Engineer: The target is the tail completion protein from a prokaryotic double-stranded DNA virus, and the binder is an 87-residue minibinder.

Target sequence: MGSTERTILTRVKSQLATINGGDSYNYDFSTADAVAIGSLHVGVAPRAPGIYLYPLNIQSSRNAGRTLLRNYDRELTIQIDVFVPRTAEGADNAVLAAVDAVSDVMKVLENDPEVNGTARDVELDVSAFDGEQIQLPGYGVGTIQMHIEYTERRGA
Starting binder sequence: MSIEEFIEEFAELMEEYKEYVQMLRRGALSKEERRRLNEKMLPLFEEFESELDELLENPDELSEEEYQALRKIKIIIRIILRMLRSV

Modelled complex:
């Protein structure tokens, strides 16, 4: 039995791993180890297609309502970094590859907006860019900040 | 500092980072040298993130173009910090 946050991270990882390169997707992230929690190392080429997700922080506040229950409103922020190879020729191909990759990610995450019933709300802040800007030439890079709001009840 | 000054100094930091990554990929660094360079680079990027956040605290003083440029730089810094911290 793990924390709520562990459940959320595990669910998000499993959702991302359903991106399988079929008619609905541009990329395949369903292979073994394509989606990983943690570890993206300086000087080592990322897995591509590959996704790395990190918990960034948890903000928590006690609900100010009139209930006698101890409810905590929380926001877990997850950063999701997406790496795909640039395989097509032409200008802007790294950015366009990244756009297609984050589109796959958004599609999957938006199909489960309550994170299997754990979250009250989910918001995505999405960017796509040429990996050369972080010294990863030949890659398209996407990044998503996923803001997950949920309520945690604690009993006395 | 000014936005122009920040961008110019960030470009210099990115040139140092580029050299570091190139040395790593050529296998030109010992394990100890990699650790030392990570320990040098990490606080530099953390300082730039802090200065960037201060600039973004006053978005009304920024043009839309300036705001979007700073947002993009913040994304770059965050990814690089993740990579540096993972070592």
């Amino acid at each position: 039995m793990g924390s709520t946050e562990r459940t959320i991270l595990t669910r998000v990882k499993s959702q991302l791993a359903t991106i399988n390169g079929g008619d609905s997707y541009n990329y395949d992230f369903s292979t073994a180890d394509a989606v990983a929690i943690g570890s993206l190392h300086v000087g080592v080429a990322p897995r591509a297609p590959g996704i790395y997700l990190y918990p960034l922080n948890i903000q928590s506040s006690r609900n100010a309502g009139r209930t006698l229950l101890r409810n905590y409103d929380r926001e877990l922020t997850i950063q999701i970094d997406v790496f795909v190879p640039r395989t097509a020729e032409g200008a802007d191909n790294a950015v366009l590859a990244a756009v297609d990759a984050v589109s796959d990610v958004m599609k999957v995450l938006e199909n489960d907006p309550e994170v299997n019933g754990t979250a009250r709300d989910v918001e995505l802040d999405v960017s796509a860019f040429d990996g050369e800007q972080i010294q990863l030439p030949g890659y398209g890079v996407g990044t998503i900040q996923m803001h997950i709001e949920y309520t945690e009840r604690r009993g006395a | 500092m000014s936005i122009e000054e920040f961008i110019e100094e960030f470009a210099e930091l990115m040139e140092e980072y580029k050299e570091y990554v190139q040395m790593l990929r050529r296998g030109a660094l010992s394990k100890e040298e990699r650790r030392r360079l990570n320990e040098k680079m990490l606080p530099l990027f953390e300082e730039f993130e802090s200065e960037l956040d201060e600039l973004l605290e006053n978005p009304d003083e920024l043009s839309e173009e300036e705001y979007q440029a700073l947002r993009k730089i913040k994304i770059i810094i965050r990814i690089i910090l993740r990579m540096l911290r993972s070592v």

Analyst: Everything said here about structures and binding is a structural model's prediction, plausible but not tested in the laboratory.

Engineer: The first variant is L84E, near the end of helix 3. What does L84 do beforehand?

Analyst: Binder L84 packs against target V42, a loop residue. The substitution is predicted to impair binding severely, and the model no longer settles on a reliable placement for the binder. A likely reason is that glutamate brings a negative charge to a spot where one nonpolar side chain met another. The starting design remains the current lead.

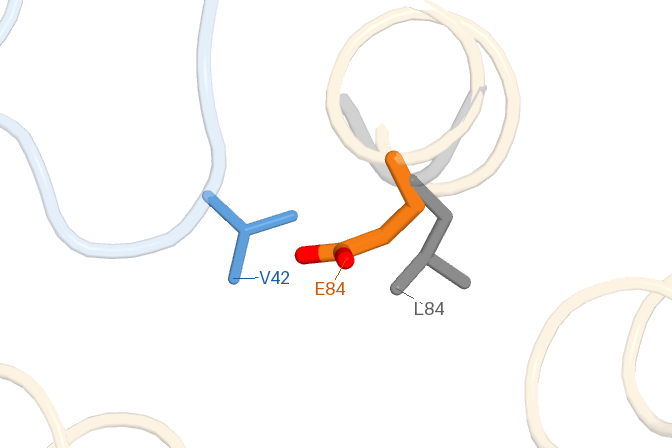
L84E near target V42, laid onto the earlier design's pose, with the old side chain gray, the new one orange and the target blue. Only one of the repeated predictions is pictured each time, with dashes for its possible hydrogen bonds; only those that persist from model to model count as bonds in the text.

Engineer: Next is Y17H + R25K + R78K. The first two sit on helix 1, the third on helix 3.

Analyst: In the current lead, Y17 packs on target Q135, R25's side chain hydrogen-bonds to the backbone of Q135, and R78 only grazes Q79 and Q145. Together the three substitutions are predicted to impair binding by a large margin, again without a trustworthy docked arrangement. Lysine keeps the positive charge at 25 and 78, so loss of charge there can't be the explanation. The variant doesn't show which substitution does the harm, and the lead stays as it was.

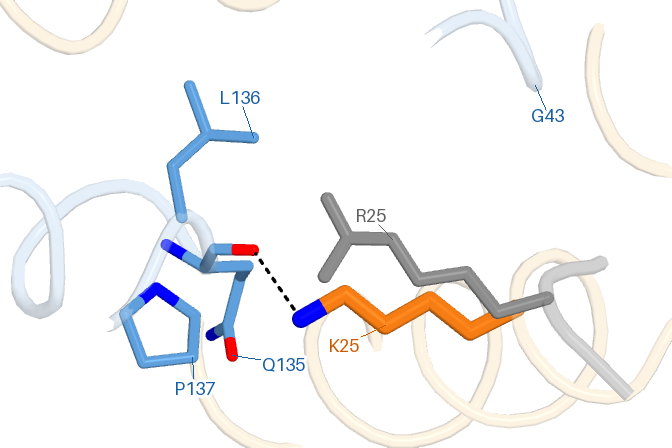
R25K, drawn with target residues G43, Q135, L136 and P137.

Engineer: What about V21S + K72H + M83V? V21 packs on target Q135 from helix 1. On helix 3, K72 comes only lightly near Q133, while M83 covers L40, H41 and V42.

Analyst: This variant is also predicted to impair binding severely, and its interface can't be modelled with confidence. Serine is more polar than valine, and valine is smaller than methionine, so lost nonpolar contact may contribute. The three changes arrive together, though, and none can be singled out. The lead is unchanged.

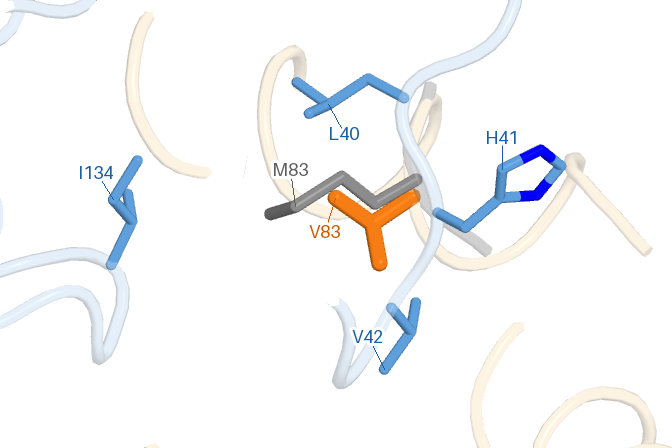
M83V near target L40, H41, V42 and I134, laid onto the earlier design's pose.

Engineer: Then R78E + R82T + S86K, all toward the end of the binder. What is at stake there?

Analyst: R78 has only slight contact with Q79 and Q145, and R82 packs on Y54. S86 hydrogen-bonds through its side chain to the backbone of L40 and through its own backbone to H41, which it also packs against. Predicted binding hardly moves, so the variant isn't carried forward. E78 has no lasting contact. T82 still packs on Y54, adds a hydrogen bond to it, and makes a backbone hydrogen bond to S39. K86 keeps only the packing on H41. The new bonds at 82 may offset those lost at 86.

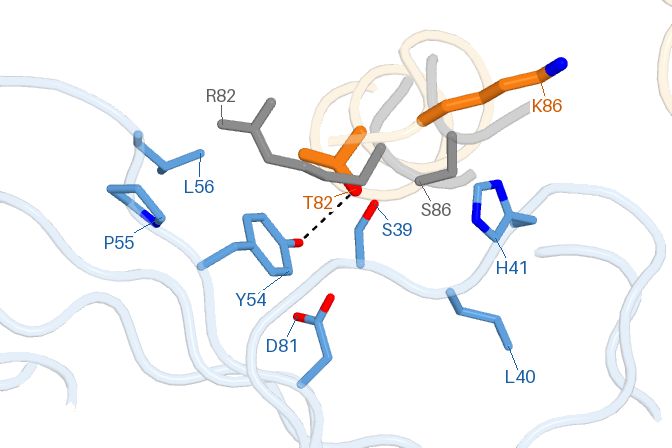
R82T and S86K, with target residues S39, L40, H41, Y54, P55, L56 and D81.

Engineer: The next variant is F10Y + K72E + I75G. F10 is on helix 1 and has no steady contact with the target, K72 brushes Q133, and I75 packs on F129.

Analyst: It is predicted to improve binding greatly, and it becomes the current lead. Y10 still has no steady contact, E72 hydrogen-bonds to Q133, and G75 leaves only light contact with S127, F129 and T143. Nearby, I76 now packs on F129, while R78 gains a backbone hydrogen bond to Q79 and a salt bridge with D125. Removing the bulk at 75 may let its neighbours engage more fully, but the variant doesn't separate the three effects.

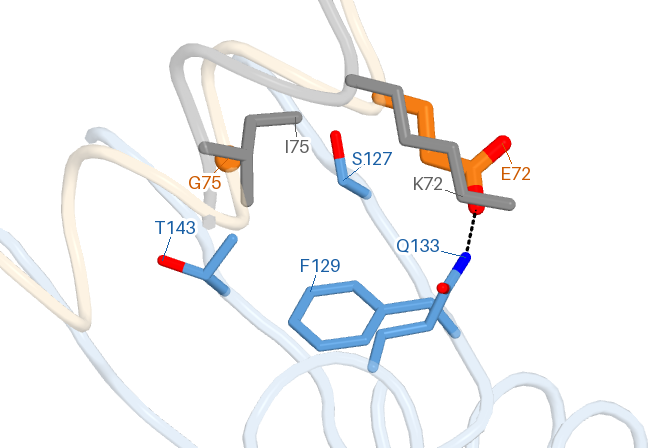
I75G and K72E, beside target S127, F129, Q133 and T143.

Engineer: On this lead, R82I is tried alone. R82 still packs on target Y54.

Analyst: The substitution is predicted to impair binding. I82 actually packs on more residues, namely Y54, L56 and Q79, and S86 gains a hydrogen bond to H41. But R78 loses its hydrogen bonds to Q79 and Q145, and M83 no longer packs on H41. The extra nonpolar contact probably doesn't make up for those losses. R82 is retained.

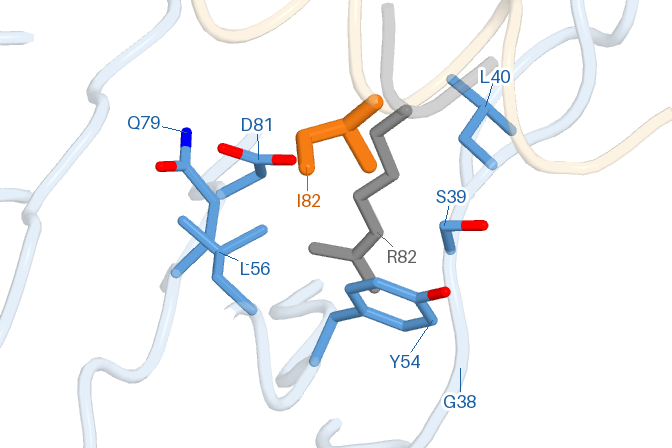
R82I, with target residues G38, S39, L40, Y54, L56, Q79 and D81.

Engineer: How does K18E + I79M fare? K18 packs on Q135 from helix 1, and I79 on helix 3 packs on D81, F129 and T143.

Analyst: Predicted binding is impaired severely, and the lead is kept. E18 still packs on Q135. M79 spreads over D81, F83, I134, V141 and T143 but gives up F129, and R82 adds packing on Q79. The longer methionine may suit this site poorly, though the reversed charge at 18 could also matter.

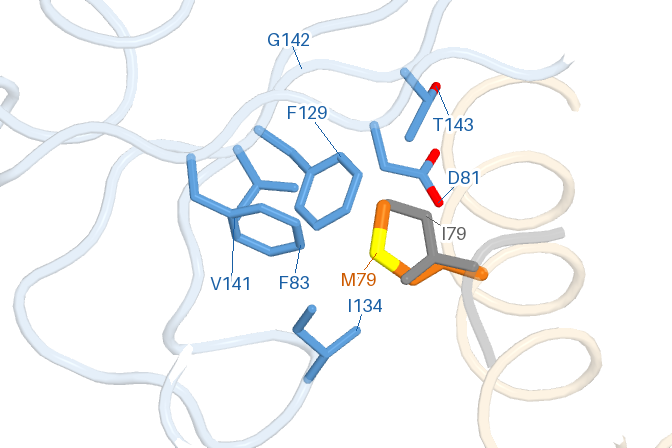
I79M among target D81, F83, F129, I134, V141, G142 and T143.

Engineer: The same position is then changed alone, with I79V.

Analyst: Here I79 starts from the same contacts with D81, F129 and T143. The smaller valine is predicted to improve binding plainly, so I79V joins the current lead. V79 keeps F129 and T143 but drops D81, and S86 no longer packs on H41. One plausible reason is that a shorter nonpolar side chain fits against F129 and T143 without pressing on the charged D81.

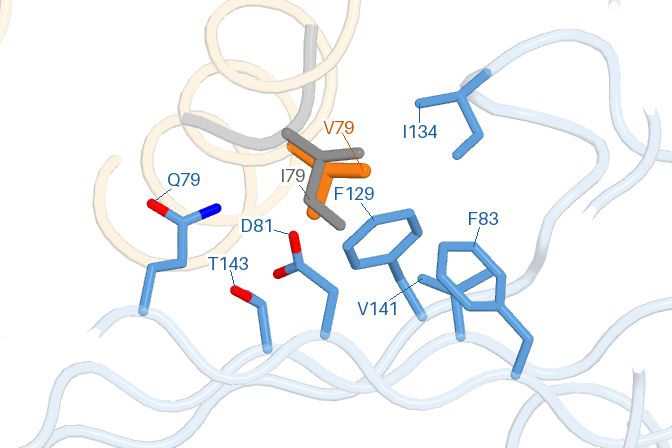
I79V, with target residues Q79, D81, F83, F129, I134, V141 and T143.

Engineer: Now E72L + R82N, both on helix 3. In this lead, E72 lies lightly against F129 and Q133, and R82 packs on Y54 and Q79.

Analyst: The pair is predicted to impair binding severely, and no dependable interface remains to read contacts from. Asparagine is shorter than arginine and uncharged, while leucine can't hydrogen-bond through its side chain as glutamate can. Either loss might matter, and the variant doesn't tell them apart. The lead stands.

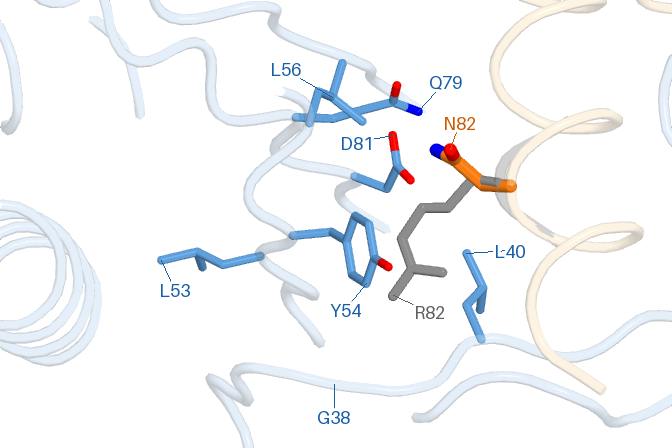
R82N near target G38, L40, L53, Y54, L56, Q79 and D81, laid onto the earlier design's pose.

Engineer: Consider Y20M + R71T. Y20 packs on V42 from helix 1, and R71 forms a salt bridge with D125 from helix 3.

Analyst: Predicted binding stays about level, so neither substitution is adopted. M20 still packs on V42, R25 adds packing on G43, and T71 has only faint contact with S127. The salt bridge from R71 is gone, but R78 also pairs with D125, which may soften the loss.

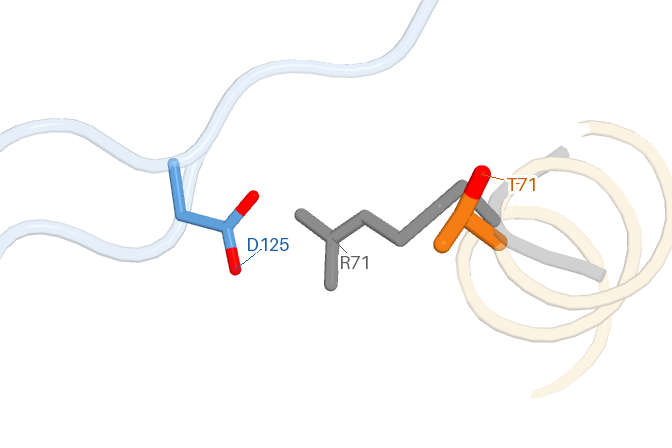
R71T, drawn with target D125.

Engineer: What happens with R78A + M83L? R78 is now well engaged, with a backbone hydrogen bond to Q79, a salt bridge with D125, and both a hydrogen bond and packing on Q145. M83 packs on L40, H41, V42 and I134.

Analyst: Binding is predicted to suffer badly, and the lead doesn't change. A78 keeps only the backbone bond to Q79. L83 still covers L40, H41 and V42 but loses I134, and both Y17 and L84 stop packing on V42. The missing charge at 78 is a likely contributor, since alanine can't pair with D125, but M83L may share the blame.

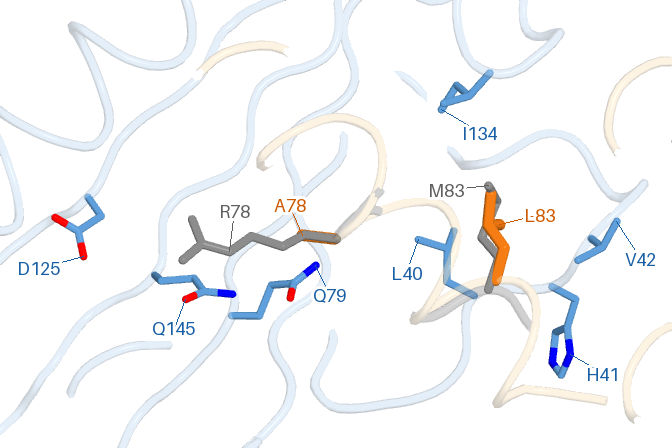
M83L and R78A, with target residues L40, H41, V42, Q79, D125, I134 and Q145.

Engineer: Back on helix 1, the variant is L24I + R25L. L24 packs on V42 and G43, and R25 hydrogen-bonds to the backbone of Q135.

Analyst: This one is predicted to impair binding by a large margin, and the binder's position becomes uncertain. Leucine can't supply the side-chain hydrogen bond that R25 makes, which is a reasonable suspect, although L24I is not cleared. Both original residues stay.

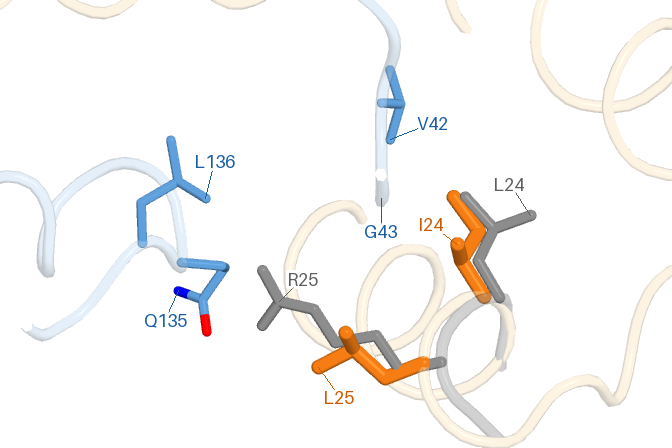
R25L and L24I near target V42, G43, Q135 and L136, laid onto the earlier design's pose.

Engineer: Position 24 returns in M14K + L24V. M14, also on helix 1, only skims Q133.

Analyst: Together they are predicted to improve binding plainly, and both enter the current lead. K14 packs on Q133 and hydrogen-bonds to its side chain and its backbone. V24 keeps V42 but gives up G43, which R25 now packs on and hydrogen-bonds to at the backbone. E72 also packs on F129. A polar partner for Q133 probably helps, but the share due to each substitution is unknown.

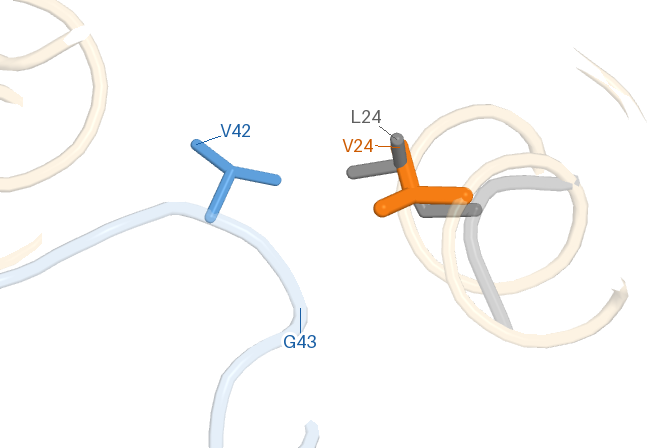
L24V, with target residues V42 and G43.

Engineer: S63T lies in a loop, and S63 has no steady contact with the target. Does it matter?

Analyst: Predicted binding is essentially unchanged, and T63 makes no steady contact either. The substitution is small, keeps the hydroxyl group and lies away from the interface, so little effect is unsurprising. It isn't carried forward.

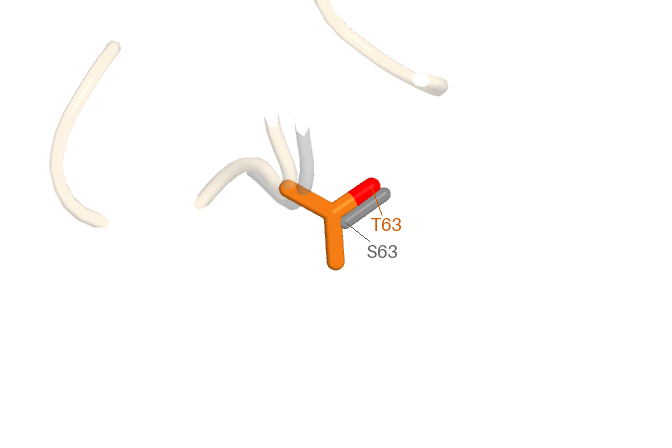
S63T, with no target residue close enough to be drawn.

Engineer: And E16Q, on helix 1? E16 likewise has no steady contact.

Analyst: The prediction is again near neutral. Q16 removes a negative charge but touches nothing on the target, which probably explains why the change counts for little. The lead keeps E16.

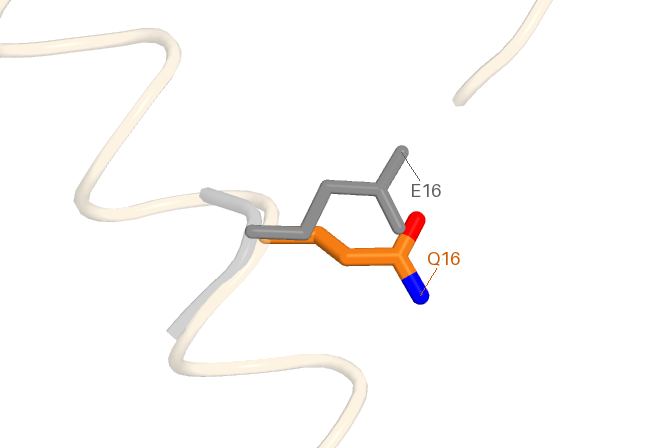
E16Q, with no target residue close enough to be drawn.

Engineer: Y20W now tests position 20 alone. Y20 packs on V42.

Analyst: It is predicted to impair binding. W20 still packs on V42, but R25 loses its hydrogen bond to the backbone of G43. Tryptophan's greater bulk may disturb that neighbouring contact. Y20 stays.

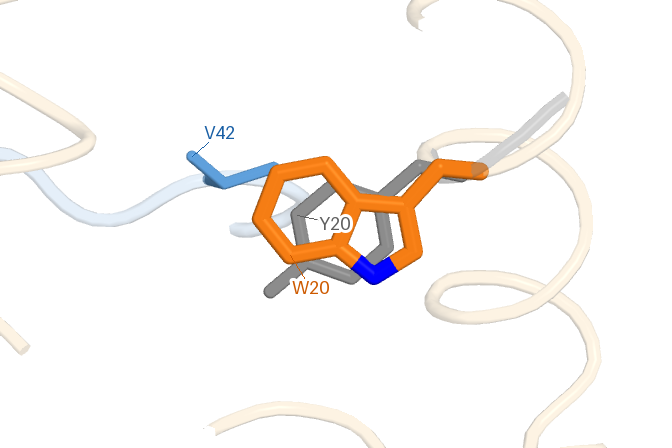
Y20W, beside target V42.

Engineer: Which design finishes as the overall best?

Analyst: It is the lead carrying F10Y, M14K, L24V, K72E, I75G and I79V, and its predicted binding is far better than the starting design's.

Final binder sequence: MSIEEFIEEYAELKEEYKEYVQMVRRGALSKEERRRLNEKMLPLFEEFESELDELLENPDELSEEEYQALREIKGIIRVILRMLRSV

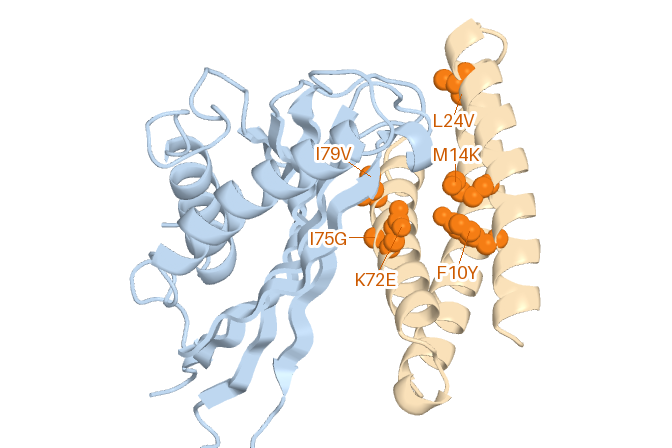
The whole final complex, with the target pale blue, the binder pale orange, and side chains that differ from the start shown as orange spheres.

Engineer: What does this target want from a binder?

Analyst: The predictions favor two helices that divide the work. On helix 1, Y17, K18 and V21 pack on target Q135, while Y20 and V24 cover V42. Tyrosine is preferred to bulkier tryptophan at 20, and methionine looks tolerable there. R25 reaches the backbone of G43 and Q135, and both variants that replace it fare badly, though always alongside other changes. A lysine at 14 suits Q133, with the caveat that it arrives together with L24V.

On helix 3, the clearest lesson is at 79, where valine alone is favored over isoleucine against F129 and T143. L84 should stay nonpolar beside V42, since a negative charge there is predicted to be very costly. Arginine is favored over isoleucine at 82, near Y54 and Q79. R78 appears valuable once it engages D125 and Q145, while R71 seems more dispensable. M83 covers L40, H41 and V42, and neither combination that shortens or reshapes it does well. Glycine at 75 belongs to a strongly favored trio, but its own share is unproven.

What to avoid, then, is charge against V42, extra bulk at 20, and judging a substitution by how many residues it touches: R82I gains packing and is still predicted to bind less well.